The surface covered by this nanobody, on a GIY-YIG nuclease family protein from Bacteroidota, took in one face of a helix, neighbouring strands and loops, and a long loop toward the C-terminal end. It mixed hydrophobic side chains with charged ones and offered stretches of backbone for hydrogen bonding.

Target sequence: MSFVYVIESLVDQTWYTGIALDVERRLKKHNVGKNRFTKGHRPWKIIFTETHPDWESARKREKYLKSASGKRWLSKYLDEHGGDTEFPGGLRHAGTESHTGTKTYF

Starting nanobody: QVQLQESGGGLVQPGSSLRLSCAASGFTFSDYMMAWVRQAPGKGPEWVSSISDDGKEKWYATSVKGRFSISRDNPSKTLYLQMNSLRPEDSAVYYCARVGTGIGPGGFDYRGQGTQVTVSS

Here is the predicted structure of the unmutated complex.
Amino acid sequence: MSFVYVIESLVDQTWYTGIALDVERRLKKHNVGKNRFTKGHRPWKIIFTETHPDWESARKREKYLKSASGKRWLSKYLDEHGGDTEFPGGLRHAGTESHTGTKTYF
Amino acid sequence: QVQLQESGGGLVQPGSSLRLSCAASGFTFSDYMMAWVRQAPGKGPEWVSSISDDGKEKWYATSVKGRFSISRDNPSKTLYLQMNSLRPEDSAVYYCARVGTGIGPGGFDYRGQGTQVTVSS
């Protein structure tokens, strides 16, 4: 059993998509700086997970979510289902008021 | 049942210090990254600071870096935010939040009721 996950940077709202057998442990590795791509955007929070029966299925889904179409799908999904359980509609950044009404791209 | 309870807010003058506390219960506190999120009246919530599960990594929003300090005491299941050199723009309700681990909807999966901080001359 494998998972596809998307994490969002609390600092700059960058998205990162990956696959893992244990999303909890993988998030911890990102936040302690074990991945050279993600360490510069710490800290990260999980905004999406999806269970897959095997690695091949998860990898196909990962590739889709990294595409422009996949990102649009995920944005719509999160708008409808919430990316933050306790702060639906997302967090605002320092120095910007654009969350949904202005097209800020990640 | 996961519970988070913030305390230590109040009305203070600019330049003052306050220390917020968050008492956690109903989960293994030492397994979770924790955060402070604040919300001023009429504005969306704003991330303030996060701390790793073991307390070794700490992160701050640009607006508070150098003035605020996050810490935790895992044996007592308590999260802290030391706020120094307070400014009127720091006035907000401050929430203690648990960072979810990715089963179900993600992000911050629990928060407390908040504690009010008001910085006014």

All structures and outcomes here were computed, and binding was never measured. Residues are numbered sequentially along each chain, without an antibody numbering scheme.

In the starting model, the binder's framework residues V37, P45, Y95 and R111 surrounded target F87, while binder M33, W47 and W59 gathered around target P43. CDR3 lay against target I46 and the long loop. Each trial mutated the baseline, meaning the best design up to that point.

Trial 1 made Y110T in CDR3, and predicted affinity for the target was reduced. The tyrosine had only grazed target E86, yet with threonine the binder could not be placed reliably. So slight a contact did not explain the loss, and the starting design remained the baseline.

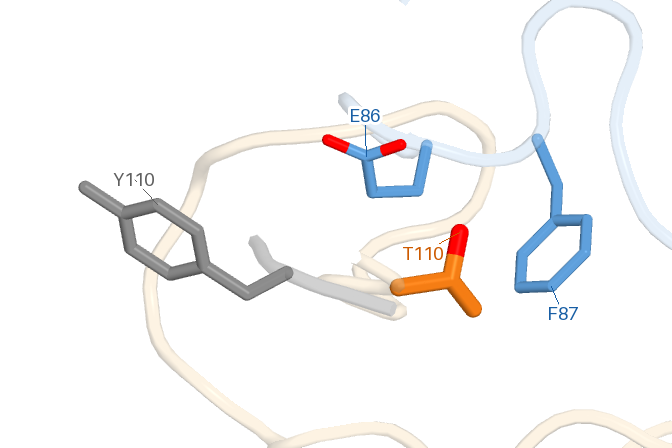
Y110T laid onto the earlier pose beside target E86 and F87, with the old side chain gray, the new one orange and the target's residues blue. Here and below, any dashes link polar atoms that lie close in one sampled model; the description keeps to bonds found in a majority of the models.

In trial 2, the CDR2 variant W59V was predicted to bind far less avidly than the baseline. The tryptophan had rested against target N31, R42 and P43, whereas the valine variant gave no dependable complex. A small branched side chain probably could not cover the surface spanned by the broad indole ring. Tryptophan stayed.

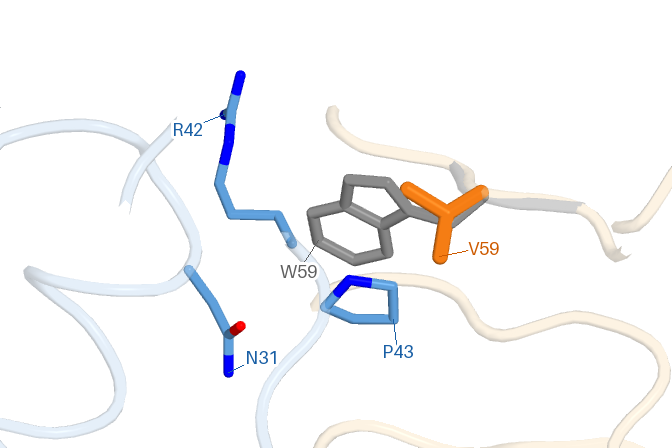
W59V laid onto the earlier pose, with target N31, R42 and P43.

Trial 3 tried D109E in CDR3, and the modelled binding was far worse. The aspartate had lain at the fringe of target T85 and E86, and with glutamate the binder's position became uncertain. Since the charge was the same, the extra length may have disturbed the shape of CDR3, though the contacts did not show this. The mutation was dropped.

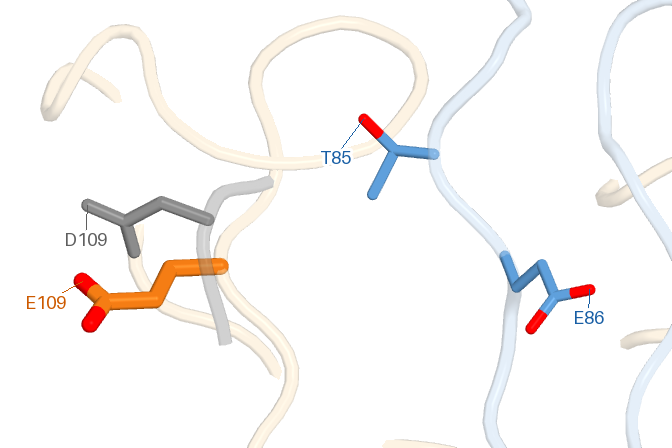
D109E beside target T85 and E86.

After Y110R in trial 4, predicted affinity improved. Arginine, like the tyrosine before it, made only glancing contact with target E86, but elsewhere binder K43 now packed against target R92 and binder I103 against target V23. A positive charge may have suited the acidic stretch around target E86 better than neutral tyrosine or threonine, even without a salt bridge. This variant became the baseline.

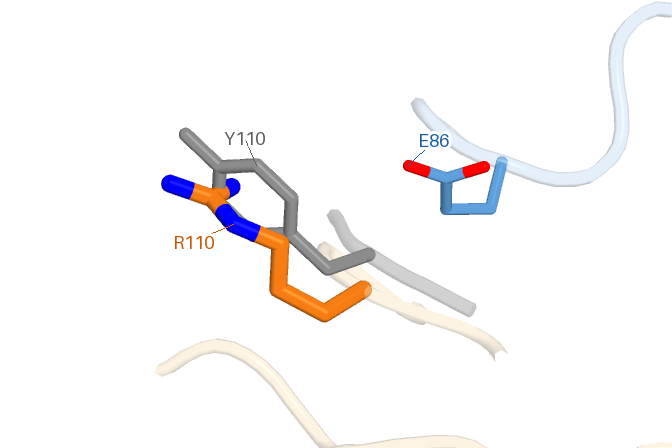
Y110R beside target E86.

The CDR3 variant G106L, in trial 5, was expected to bind much less avidly than the new baseline. The glycine had hydrogen-bonded, backbone to backbone, with target T85, and leucine left the complex without a reliable arrangement. With the main chains so close, a bulky side chain was plausibly hard to accommodate. Glycine was kept.

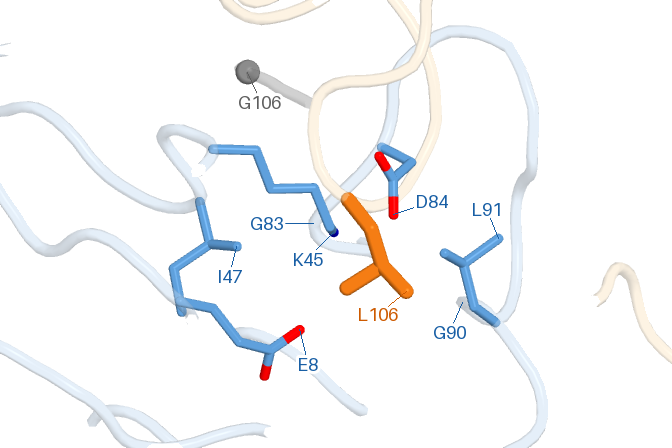
G106L laid onto the earlier pose, among target residues including K45, I47, G83 and D84.

Trial 6 made W59M, and the variant bound far worse in the prediction. Tryptophan had covered target R42 and P43 in the baseline, but no convincing placement emerged with methionine. Together with the valine result, this suggested that hydrophobicity alone was insufficient and that the site favored a large, flat ring. The baseline stood.

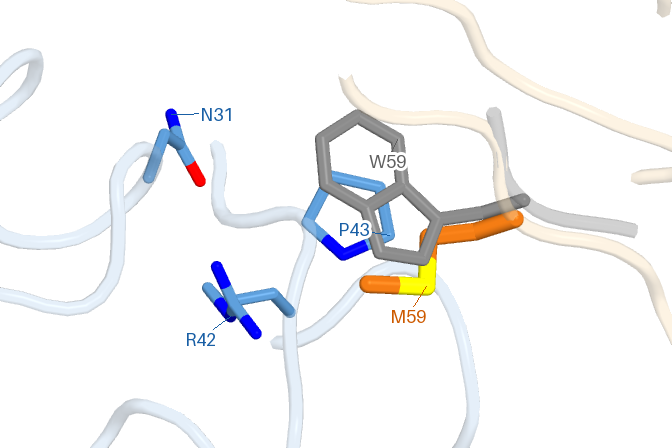
W59M with target N31, R42 and P43.

Computed affinity after G107Y, in trial 7, was sharply reduced. This CDR3 glycine had paired its backbone with that of target I46, in a strand, and the tyrosine variant had no well-defined binding position. An aromatic ring probably obstructed the close approach that such a hydrogen bond requires, and the mutation was not kept.

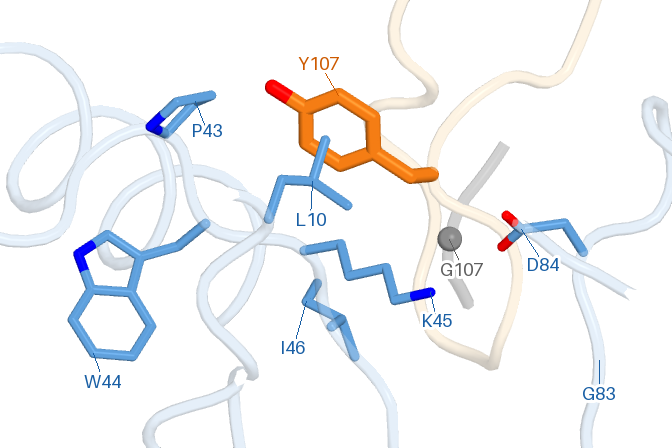
G107Y among target residues including P43, W44, K45, I46 and G83.

In trial 8, the CDR2 variant D53I was predicted to bind about as well as the baseline. Aspartate had formed a salt bridge with K28 on the target's helix, while isoleucine found no lasting contact. The bridge apparently contributed little, as can happen when water competes for a charged pair. With nothing gained, the baseline kept D53.

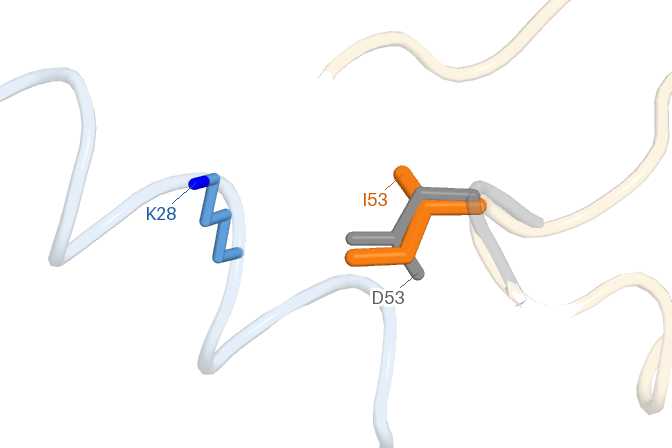
D53I beside target K28.

Trial 9 introduced G106I, and modelled binding was worse. Isoleucine preserved the backbone hydrogen bonding to target T85 and added packing against target I46 and G83. Farther away, however, target R92 lost its backbone bond with binder P45 and its contact with binder K43, a like-charged neighbour. Making room for a side chain may have shifted the target's long loop. The penalty was smaller than with leucine, but glycine again stayed.

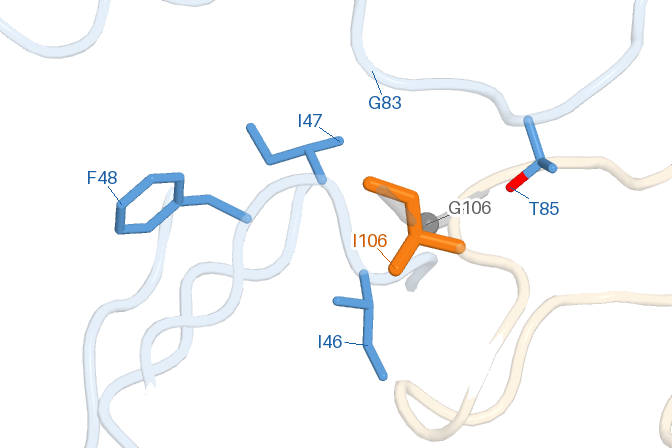
G106I with target I46, I47, F48, G83 and T85.

With T101N in CDR3, in trial 10, predicted affinity rose. Threonine had leaned on E24 in the target's helix, and asparagine kept that packing while adding a main-chain hydrogen bond to the backbone of the same residue. Binder V99 also regained the contact with target K45 seen at the start. Because the new bond involved no side chain, asparagine may have helped by changing the local conformation of CDR3. It joined Y110R in the baseline.

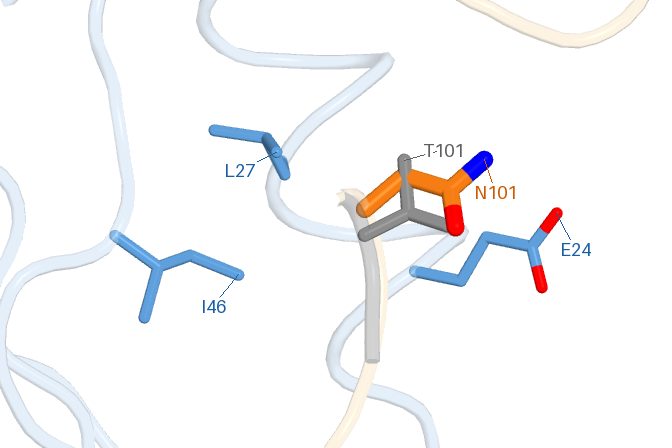
T101N with target E24, L27 and I46.

The reversion R110Y, in trial 11, was expected to bind less avidly than the baseline. Both residues merely brushed target E86, so direct contacts did not account for the difference. The result agreed with a longer-range electrostatic benefit from arginine, which was retained.

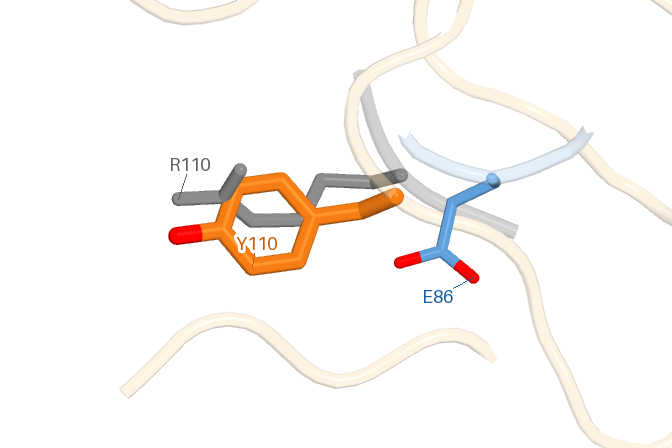
R110Y beside target E86.

Trial 12 made I103Q in CDR3, and computed binding was worse. Isoleucine had sat on a largely nonpolar patch formed by target F3, V23 and T49, whereas glutamine only skimmed target E24. The backbone bond from binder N101 to target E24 disappeared, as did the hydrogen bonding from binder G106 to target T85. The polar amide seemed a poor match for the patch, and losing that anchor may have loosened the rest of CDR3. Isoleucine stayed.

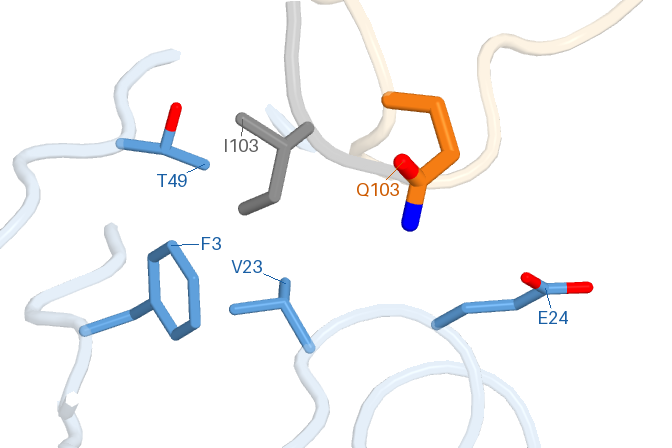
I103Q with target F3, V23, E24 and T49.

Predicted affinity after E57Y in CDR2, in trial 13, was improved. Glutamate had hardly reached target R42, while tyrosine settled against V32 on the target's helix. Binder F108 also gained packing with target D84, although binder V99 left target K45 and binder N101 lost its backbone bond to target E24. Covering the valine with an aromatic ring probably outweighed those losses. The mutation was carried forward with Y110R and T101N.

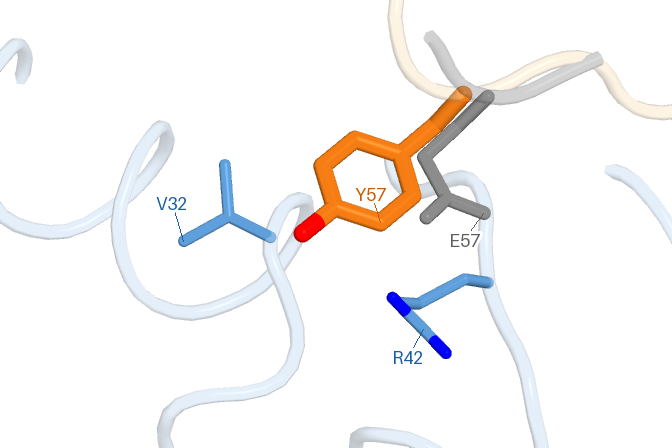
E57Y with target V32 and R42.

In trial 14, the CDR3 variant G100L was predicted to bind far less avidly than the baseline. Glycine had made marginal contact with target L27 and I46, and with leucine no trustworthy complex was obtained. Those light contacts offered little explanation, but the loop may have needed the backbone freedom of glycine. The baseline was unchanged.

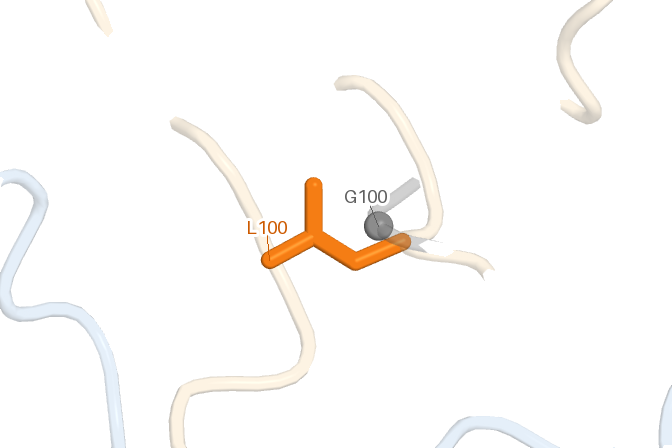
G100L, with no target residue close enough to be drawn.

Trial 15 repeated G107Y on the updated baseline, and modelled binding was again far worse. The glycine's backbone by now bonded to those of target I46 and G83, and tyrosine once more left the binder's placement unresolved. The intervening mutations had apparently opened no room for a ring between the target's strand and loop, so glycine remained.

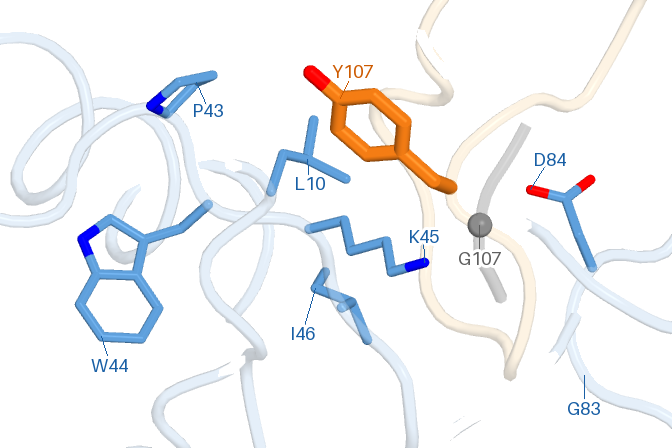
G107Y among target residues including L10, K45, I46, G83 and D84.

Computed affinity fell steeply after A97M, at the base of CDR3, in trial 16. Methionine engaged target F87 no more than alanine had, both only lightly. Binder R111 picked up target P88, but binder M33 lost target N31, and the backbone bonds from binder P45 to target R92 and from binder G106 to target T85 were gone. The longer side chain may have crowded the binder's surface around target F87 and displaced the long loop. Alanine was kept.

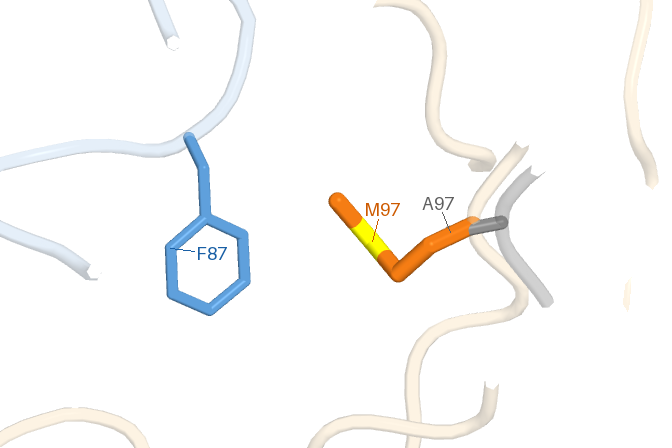
A97M beside target F87.

Trial 17 revisited R110Y, now with Y57 in the binder, and the variant was expected to bind less avidly than the baseline. Contact with target E86 stayed faint. Binder E46 gained packing against target A94, while binder I103 lost target T49. Arginine was retained, having been preferred to tyrosine in every background tried, though its own contacts never showed why.

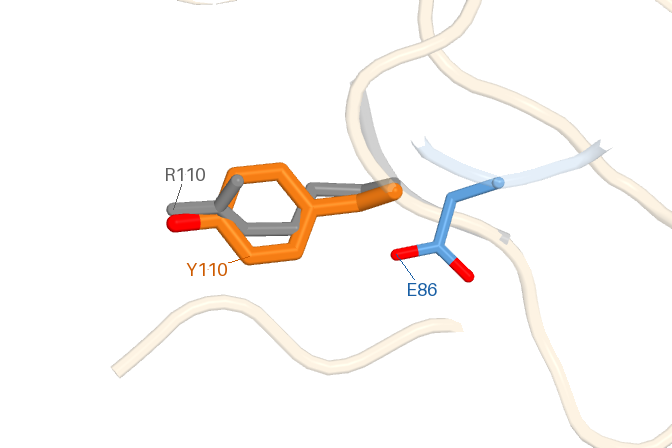
R110Y next to target E86.

Trial 18 made D109N, and the variant bound worse in the prediction. Asparagine, like aspartate, scarcely met target T85 and E86. Elsewhere, binder I103 moved from target F3 and V23 to E24, binder M33 lost target N31, and binder V99 regained target K45. Neither keeping the charge with glutamate nor keeping the size with asparagine had sufficed, which suggested that both helped aspartate hold CDR3 in shape. Aspartate stayed.

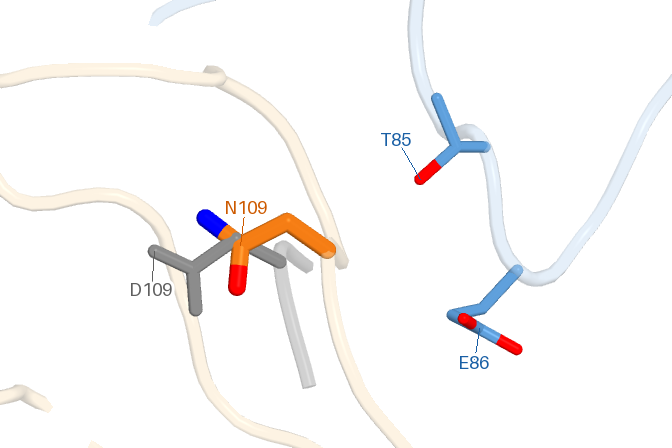
D109N beside target T85 and E86.

After Y57V in trial 19, predicted affinity was reduced. Tyrosine had lain against target V32, but valine held no consistent contact with the target. It was probably too short to reach, so a nonpolar side chain alone did not replace the ring. The baseline kept tyrosine.

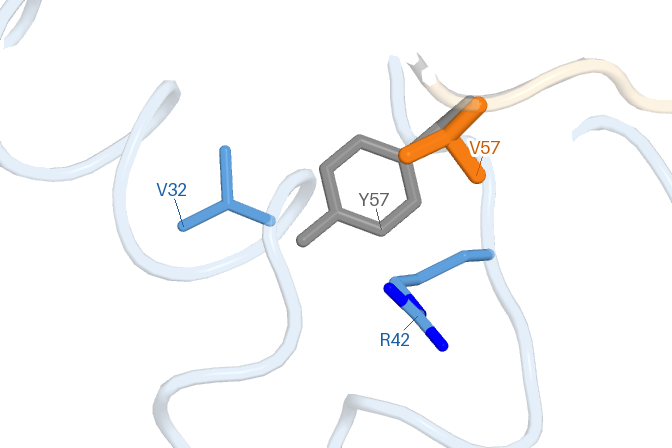
Y57V with target V32 and R42.

The best design overall was the one from trial 13, carrying E57Y, T101N and Y110R. It was predicted to bind far better than the starting nanobody, although confidence in its modelled interface was only moderate.

Final nanobody: QVQLQESGGGLVQPGSSLRLSCAASGFTFSDYMMAWVRQAPGKGPEWVSSISDDGKYKWYATSVKGRFSISRDNPSKTLYLQMNSLRPEDSAVYYCARVGNGIGPGGFDRRGQGTQVTVSS

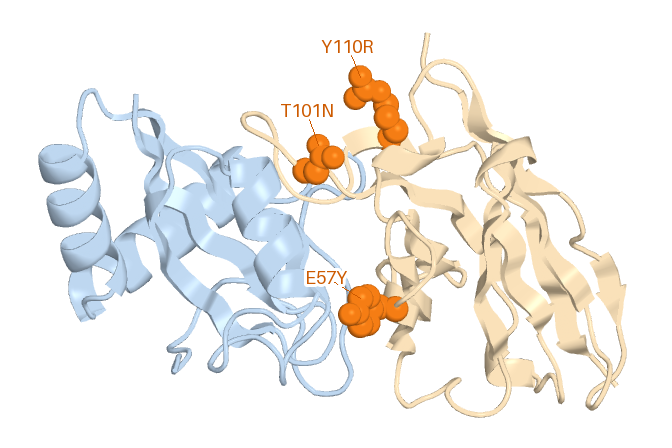
The whole final complex, with the target pale blue, the binder pale orange and the side chains changed by E57Y, T101N and Y110R as orange spheres.

The predictions favored a binder whose CDR3 backbone could lie close to the target, with glycine at 106 against target T85 and glycine at 107 against target I46 and G83. Around these they favored hydrophobic side chains with enough reach: isoleucine at 103 on target F3, V23 and T49, tryptophan at 59 over target R42 and P43, and tyrosine at 57 on target V32. In the rest of CDR3, asparagine was preferred at 101 beside target E24, as were aspartate at 109 and arginine at 110 despite their faint contacts. Binder F108 and the framework residues around target F87, L91 and L10 also made up much of the modelled interface, but they were never mutated, so their preferences remained untested. The salt bridge from binder D53 to target K28 appeared dispensable.

The predictions disfavored added bulk at binder positions 97, 100, 106 and 107, smaller nonaromatic side chains at 57 and 59, polar glutamine at 103, tyrosine or threonine at 110, and even conservative replacements at 109. Light contact with the target was no sign that a CDR3 position could be changed safely.